Mutating a minibinder against a Panacagrimonas perspica cyclic di-GMP receptor

The target is the atypical PilZ domain-containing cyclic di-GMP receptor of Panacagrimonas perspica.

Target sequence: MGTMAMDDLPRDPFDALPHYAERLRAEFEPLPHAPDADTCAQLEHEASALLMSLLAIEENAVARSGDDETESGPEFQRLERKLDLVLELLSARLFEASAPSERNVQMSAAGARWALGGSAPAPGSAGIVSIYVHRLLPRALRLPAEVLHDEAGWLRLRFLEVGEACRELLVRHVFQQHRRHLAGTRRAQRTP

Starting binder sequence: MSKKLSEKEYELYYKVFKEFVYEEAEEEGKTPEEIHDIYLKHMLENGNISEELFEDFLERFKN

Structure prediction before any mutation:
Amino acid sequence: MGTMAMDDLPRDPFDALPHYAERLRAEFEPLPHAPDADTCAQLEHEASALLMSLLAIEENAVARSGDDETESGPEFQRLERKLDLVLELLSARLFEASAPSERNVQMSAAGARWALGGSAPAPGSAGIVSIYVHRLLPRALRLPAEVLHDEAGWLRLRFLEVGEACRELLVRHVFQQHRRHLAGTRRAQRTP
Amino acid sequence: MSKKLSEKEYELYYKVFKEFVYEEAEEEGKTPEEIHDIYLKHMLENGNISEELFEDFLERFKN
């Protein structure tokens, strides 16, 4: 334990890391035992695949916004909007009543947290966190996680058994969300 | 829980941040320095980055 100064210490590990806040569907399923190594490896593999797909989709959208608009820019943009509408309608059907509630999620490459209306599982409880990190995709980012010390009505989760490659994807995901926000601000400032 | 990021973690976060800064600068027709400051200010003002990491990013960008 390093030197404690009242205002100089991070309040928790998430405050020391870049993170974002978004209203996302999320849940945590506590388990009687921490997931075994095979389960953790499978979850990490699936999480990495999802993150790679999302980053590829988001990179294409940014690249398209910077393209020359003389060729098929307007027609391509119209096609993208139609595709988004189709995905929105499909997501509504797939997010039926069984989908978890929306929460004000704070997420970093190391974990996630959100407010609870009730008591949290005991600190050290292990389980699986599921976070729907993209509005149009009815597929959750799922990782093994453990409950950190409870702070007054918050669920605070640390991701478990995340390898370096998956960690990099999580970091990229975090900054991509900030890029998306700044792109929205940039567009507003550019409109006369 | 560590109070301080490892050097490897600092390197990873900055690598990814620098990539986004250069991509955004190209798209906006602005300097990387200008975009770098916009991103950091945005995150700091919203409480999405610690002061320690903010200072580390500033120092790394000078090089």
């Amino acid at each position: 334990m390093g030197t404690m100064a009242m205002d100089d210490l991070p309040r928790d590990p998430f405050d020391a890391l870049p993170h974002y806040a978004e209203r996302l569907r999320a849940e945590f399923e506590p388990l009687p035992h921490a997931p075994d190594a095979d389960t953790c490896a499978q979850l990490e593999h699936e999480a990495s695949a999802l993150l790679m797909s999302l980053l590829a989709i988001e990179e294409n959208a940014v690249a398209r916004s910077g393209d020359d608009e003389t060729e098929s820019g307007p027609e391509f943009q119209r096609l993208e909007r139609k595709l988004d509408l189709v995905l929105e309608l499909l997501s509504a059907r797939l997010f039926e009543a069984s989908a978890p509630s929306e929460r004000n999620v704070q997420m970093s490459a190391a974990g996630a947290r959100w407010a609870l209306g009730g008591s949290a599982p005991a600190p050290g409880s292990a389980g699986i966190v599921s976070i729907y990190v993209h509005r149009l995709l009815p597929r959750a980012l799922r990782l093994p996680a453990e409950v950190l010390h409870d702070e007054a009505g918050w669920l605070r989760l640390r991701f478990l058994e995340v390898g370096e490659a998956c960690r990099e994807l999580l970091v990229r995901h975090v900054f991509q969300q900030h890029r998306r926000h700044l792109a929205g601000t940039r567009r507003a400032q550019r409109t006369p | 829980m560590s109070k301080k990021l490892s050097e490897k973690e600092y390197e990873l976060y900055y690598k990814v941040f620098k990539e986004f800064v250069y991509e955004e600068a190209e798209e906006e027709g602005k300097t990387p320095e200008e975009i770098h400051d916009i991103y950091l200010k945005h995150m700091l003002e919203n409480g999405n980055i610690s002061e320690e990491l903010f200072e580390d990013f500033l120092e790394r960008f000078k090089n």

Every structure here is computed, and every binding outcome is inferred from those models rather than measured.

1. With Y39F+L53I, predicted binding is about the same as for the starting design, our first baseline. In the binder's second helix, F39 lies against target R179 and L182 just as the tyrosine does, so the hydroxyl looks dispensable in this pose. In the third helix, I53 keeps target P18 and adds A16, to no evident benefit.

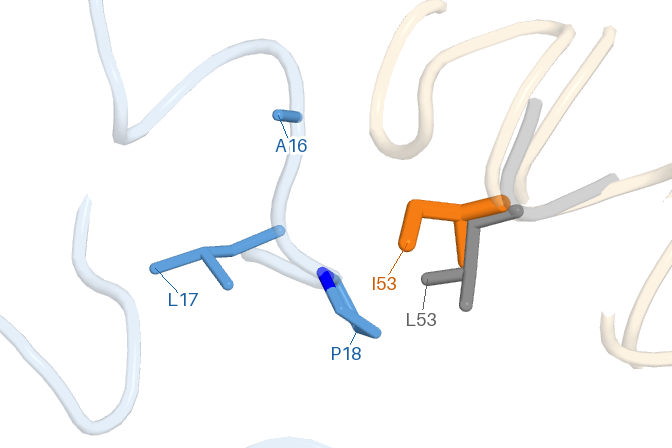
L53I beside target A16, L17 and P18, with the old side chain gray, the new one orange and target residues blue. In every panel, a dashed line is a polar contact in that particular model; some don't hold up in repeat predictions, and the text doesn't count them.

2. V16A+Y39F leaves predicted binding where it is. V16, in the binder's first helix, rests on target V171, R172 and F175, whereas alanine meets E168 and V171 in a shifted pose. F39 keeps only target R179, and binder E19 loses its salt bridge to target R172. New contacts elsewhere, including binder M43 with target P18, may compensate.

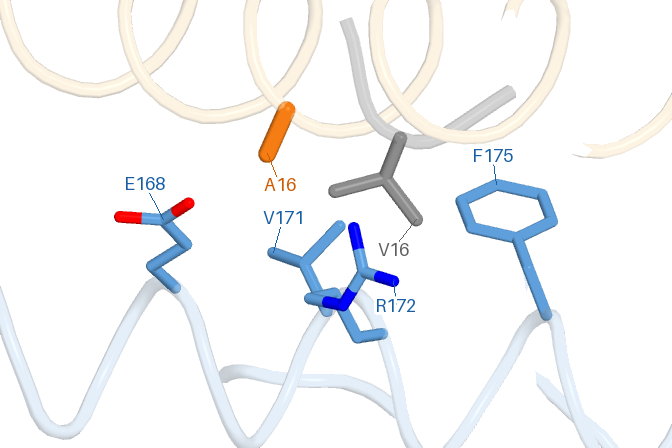
V16A with target E168, V171, R172 and F175.

3. The variant bearing F20I performs like the baseline in the prediction. The ring, also in the first helix, spans target F175, Q176 and R179, while isoleucine reaches only F175. The ring's extra reach apparently adds little.

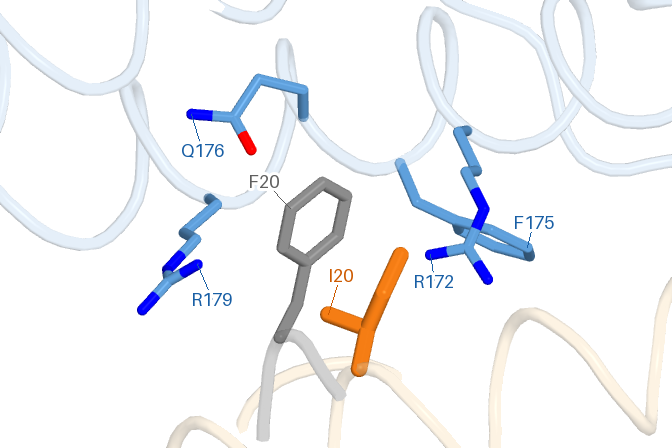
F20I with target R172, F175, Q176 and R179.

4. I49L+L53I seems neutral for predicted binding. Binder loop residue I49 only grazes target H19, and leucine there settles against P18. I53 meanwhile moves from target P18 to A16, so the pair seems mostly to redistribute hydrophobic contact.

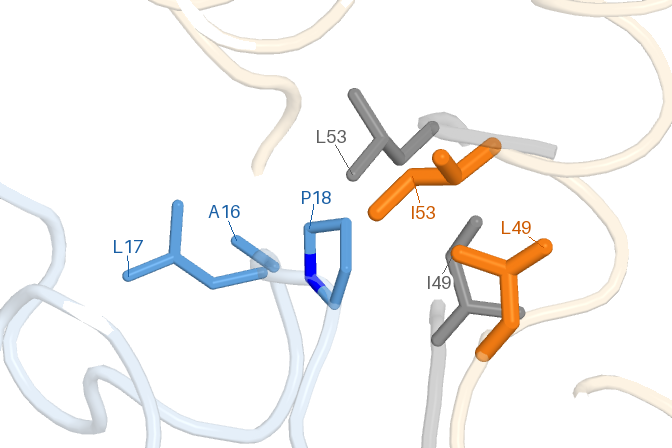
I49L and L53I near target A16, L17 and P18.

5. With E19L+E27D, binding is predicted to weaken. Leucine cannot replace the salt bridge from binder E19 to target R172, and finds no stable partner. Further along the first helix, D27 pairs with target R179, which E27 hardly reaches, but binder E23 loses its own bridge to that arginine. The net loss of a charge pair is a plausible cause, though neither mutation is tested alone.

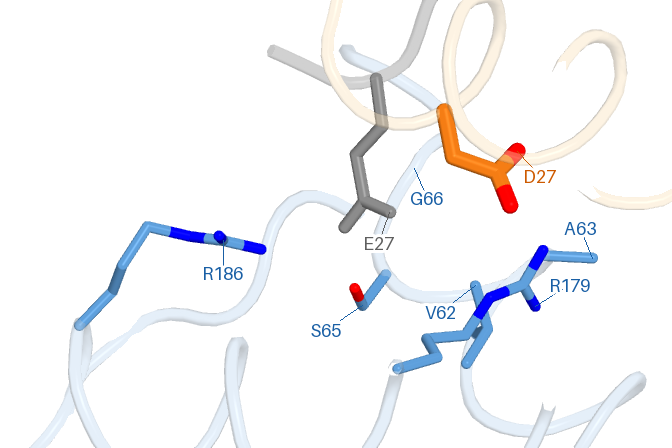
E27D with target V62, G66, R179 and R186.

6. For E24K+N48L, predicted binding goes down. The baseline's E24 bridges target R179 and R186, and its loop residue N48 makes a backbone hydrogen bond with target H19. The variant has no reliable docked arrangement, so there are no new contacts to read, but a lysine facing two arginines is an obvious suspect.

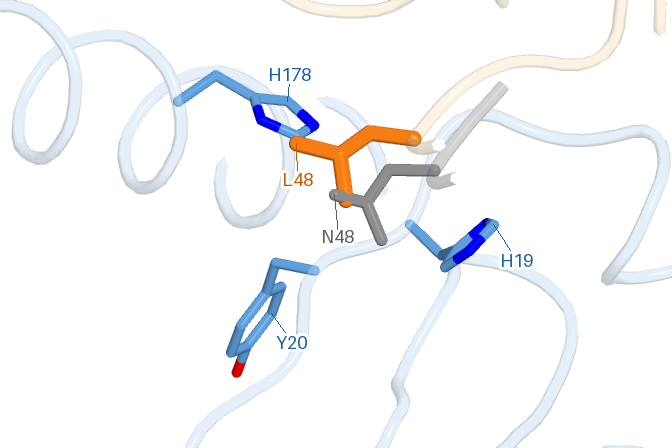
N48L with target H19, Y20 and H178.

7. The variant carrying N48L alone is predicted to match the baseline. Leucine keeps the backbone pairing with target H19, still lies against H19 and H178, and adds Y20. A main-chain bond does not need the asparagine side chain, which would explain the tolerance. It also points to E24K as the liability in the previous variant.

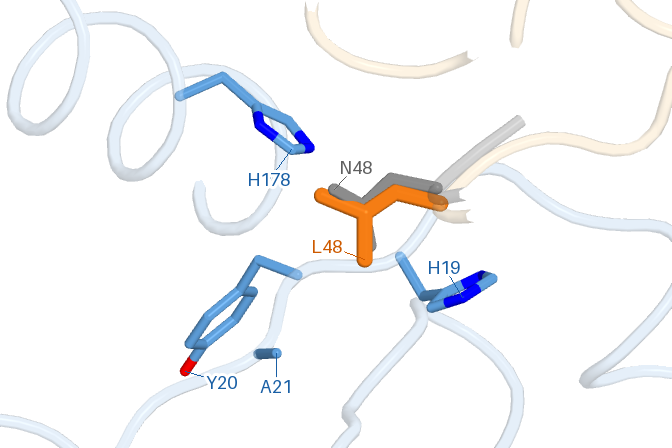
N48L with target H19, Y20, A21 and H178.

8. F20D+E23D appears to make no difference to predicted binding. The pose shifts, and D20 trades the ring's packing for a salt bridge to target R172 and a backbone hydrogen bond to R179. D23 loses the bridge to target R179, but also escapes the like charge of E59. The arginines around binder position 20 seem to accommodate an acid as well as a hydrophobe.

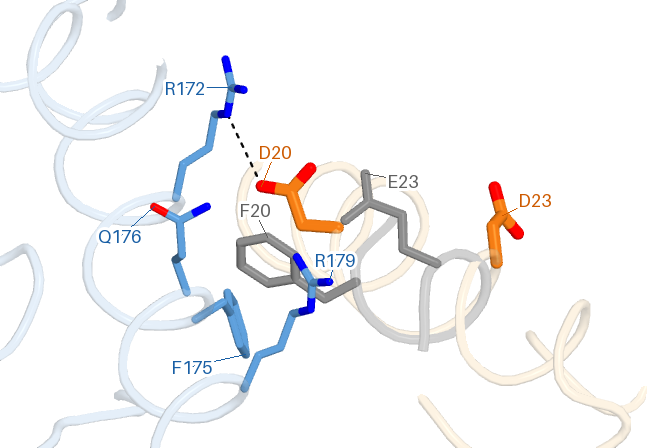
F20D and E23D with target R172, F175, Q176 and R179.

9. With L12A, predicted binding improves greatly, and this variant becomes the baseline. L12, in the first helix, lies on target R167, E168 and V171, while alanine makes no lasting contact. The binder resettles, bringing its V16 onto target E168 and its Y39 onto H178, and giving up the salt bridges from its E23 to target R179 and its E28 to R186. Leucine may hold the helix in a less favorable position, but the contacts alone do not explain so large a gain.

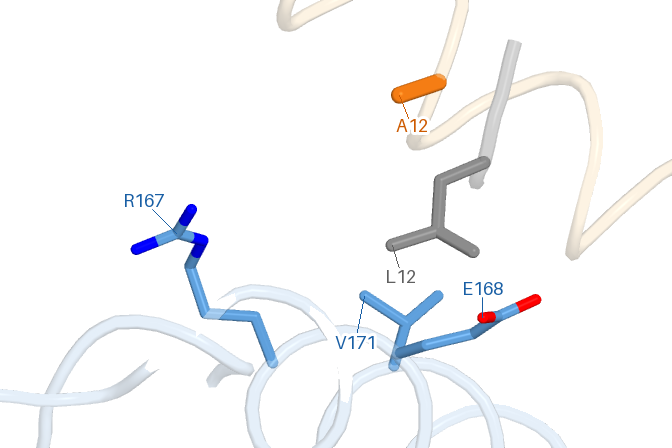
L12A with target R167, E168 and V171.

10. F17L+Y39F sends predicted binding sharply down. L17 still touches target F175, but without an aromatic ring, and F39 keeps target H178 and L182 while losing R179. The pose moves and the salt bridges rearrange. Y39F was tolerated in two earlier pairs, which casts suspicion on F17L, although the hydroxyl could matter more on this baseline.

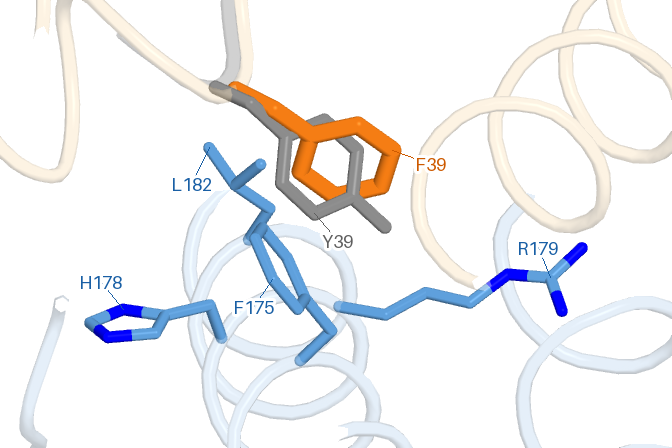
Y39F with target F175, H178, R179 and L182.

11. The variant bearing Y39R falls far below the baseline in predicted binding. Tyrosine covers target H178, R179 and L182, whereas with arginine the binder finds no convincing placement. Replacing a flat ring with a flexible positive side chain beside target R179 probably costs packing and adds repulsion.

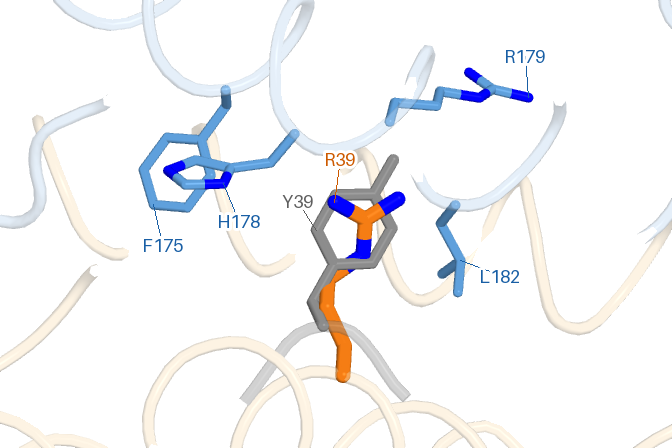
Y39R with target F175, H178, R179 and L182.

12. E27R+I38L helps predicted binding, and both mutations join the baseline. E27 bridges target R179 but sits near the like charge of E59. Arginine reverses that situation, coming close to target R179 while lying against V62. In the second helix, L38 touches target L182 as isoleucine does, and binder E28 regains its bridge to target R186. Relief of the repulsion with target E59 may contribute, but the two mutations cannot be separated.

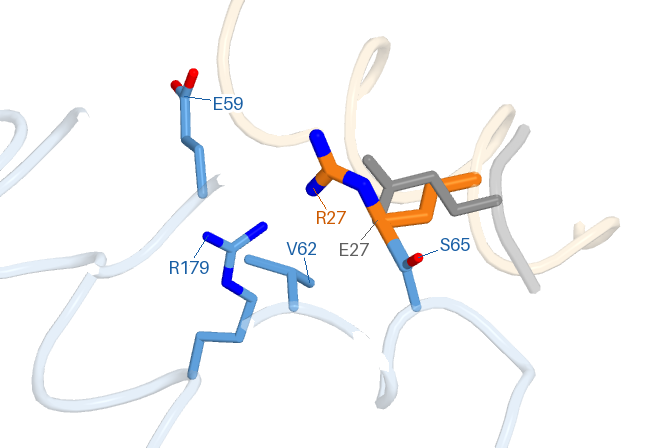
E27R with target E59, V62, S65 and R179.

13. With V16M, binding is expected to suffer. Valine fits against target E168, V171 and R172, and the longer methionine keeps only the first two. The pose shifts, separating binder E19 from target R172 and binder M43 from target F175, although binder E52 gains a bridge to target R11. Since alanine was tolerated earlier, this site seems short of room.

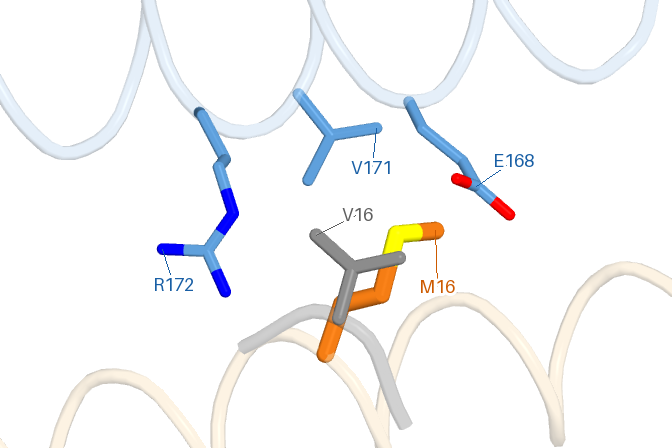
V16M with target E168, V171 and R172.

14. For F20L+E24Y, predicted binding drops steeply. L20 keeps target F175 and exchanges R179 for R172. Y24 hydrogen-bonds to target E59 and lies against F175 and R179, but cannot form the glutamate's salt bridge to R179. The binder shifts and loses its bridges to target R172 and R186 as well. Position 20 has accepted other changes, so losing the acid at 24 is the likelier cause.

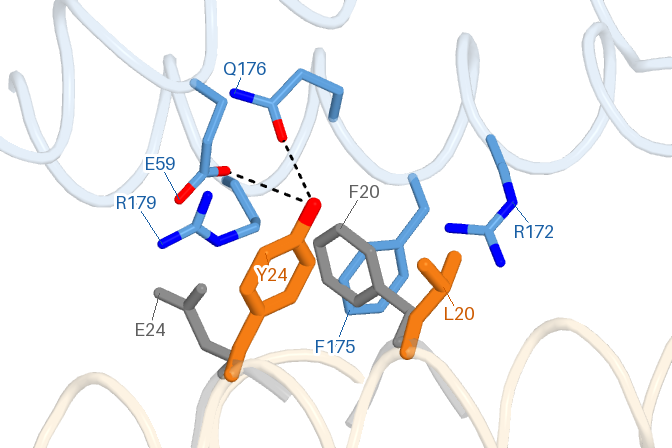
F20L and E24Y with target E59, R172, F175 and R179.

15. The variant bearing A12F+F57Y is predicted to outperform the baseline, and both mutations are kept. Where alanine has no steady partner, F12 lies across target E164, R167 and E168, presumably on the aliphatic parts of their side chains. Unlike the original leucine it leaves target V171 alone, so bulk itself was evidently not the earlier problem. In the third helix, Y57 keeps the phenylalanine's contact with target P18. The new packing at position 12 is an attractive explanation, but it is not tested separately.

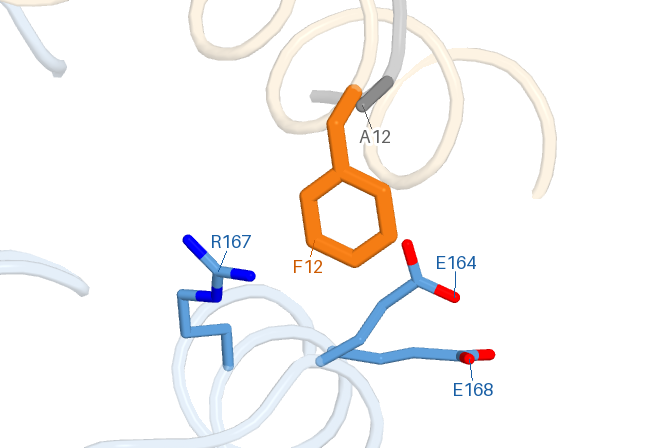
A12F with target E164, R167 and E168.

This last variant is the best overall. It differs from the start by L12F+E27R+I38L+F57Y, has a confidently modelled interface and is predicted to bind far better.

Final binder sequence: MSKKLSEKEYEFYYKVFKEFVYEEAEREGKTPEEIHDLYLKHMLENGNISEELFEDYLERFKN

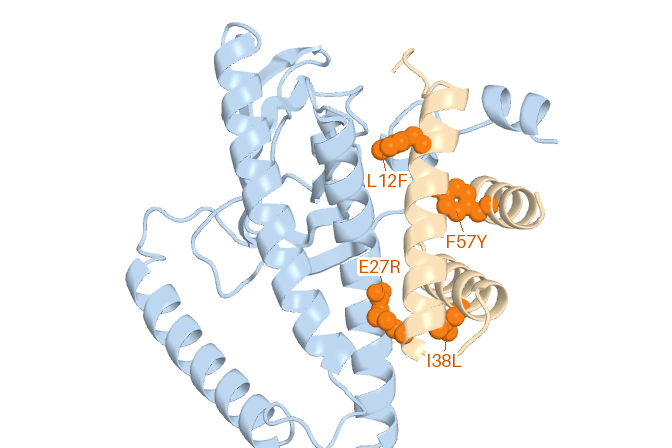
The final complex, with the target pale blue, the binder pale orange and the side chains that differ from the start as orange spheres.

The predictions favor a binder that covers the target helix from E164 to L182 with nonpolar side chains and meets its arginines with acids. On the binder, that means a small residue at 16 against target V171, phenylalanine at 17 against F175, and an aromatic ring at 39, most safely tyrosine, over H178, R179 and L182. Binder E19 and E24 are best kept to pair with target R172 and R179. At binder position 12, alanine or phenylalanine is preferred to leucine, and arginine at 27, introduced together with L38, bridges target E59 in the final model.

The target's A16 to H19 stretch is held by hydrophobic binder residues such as L53 and by the backbone at 48. Those two positions tolerate substitution, as does 20. The predictions argue against methionine at 16 and arginine at 39 and, less directly because the mutations came in pairs, against losing the ring at 17 or the acids at 19 and 24.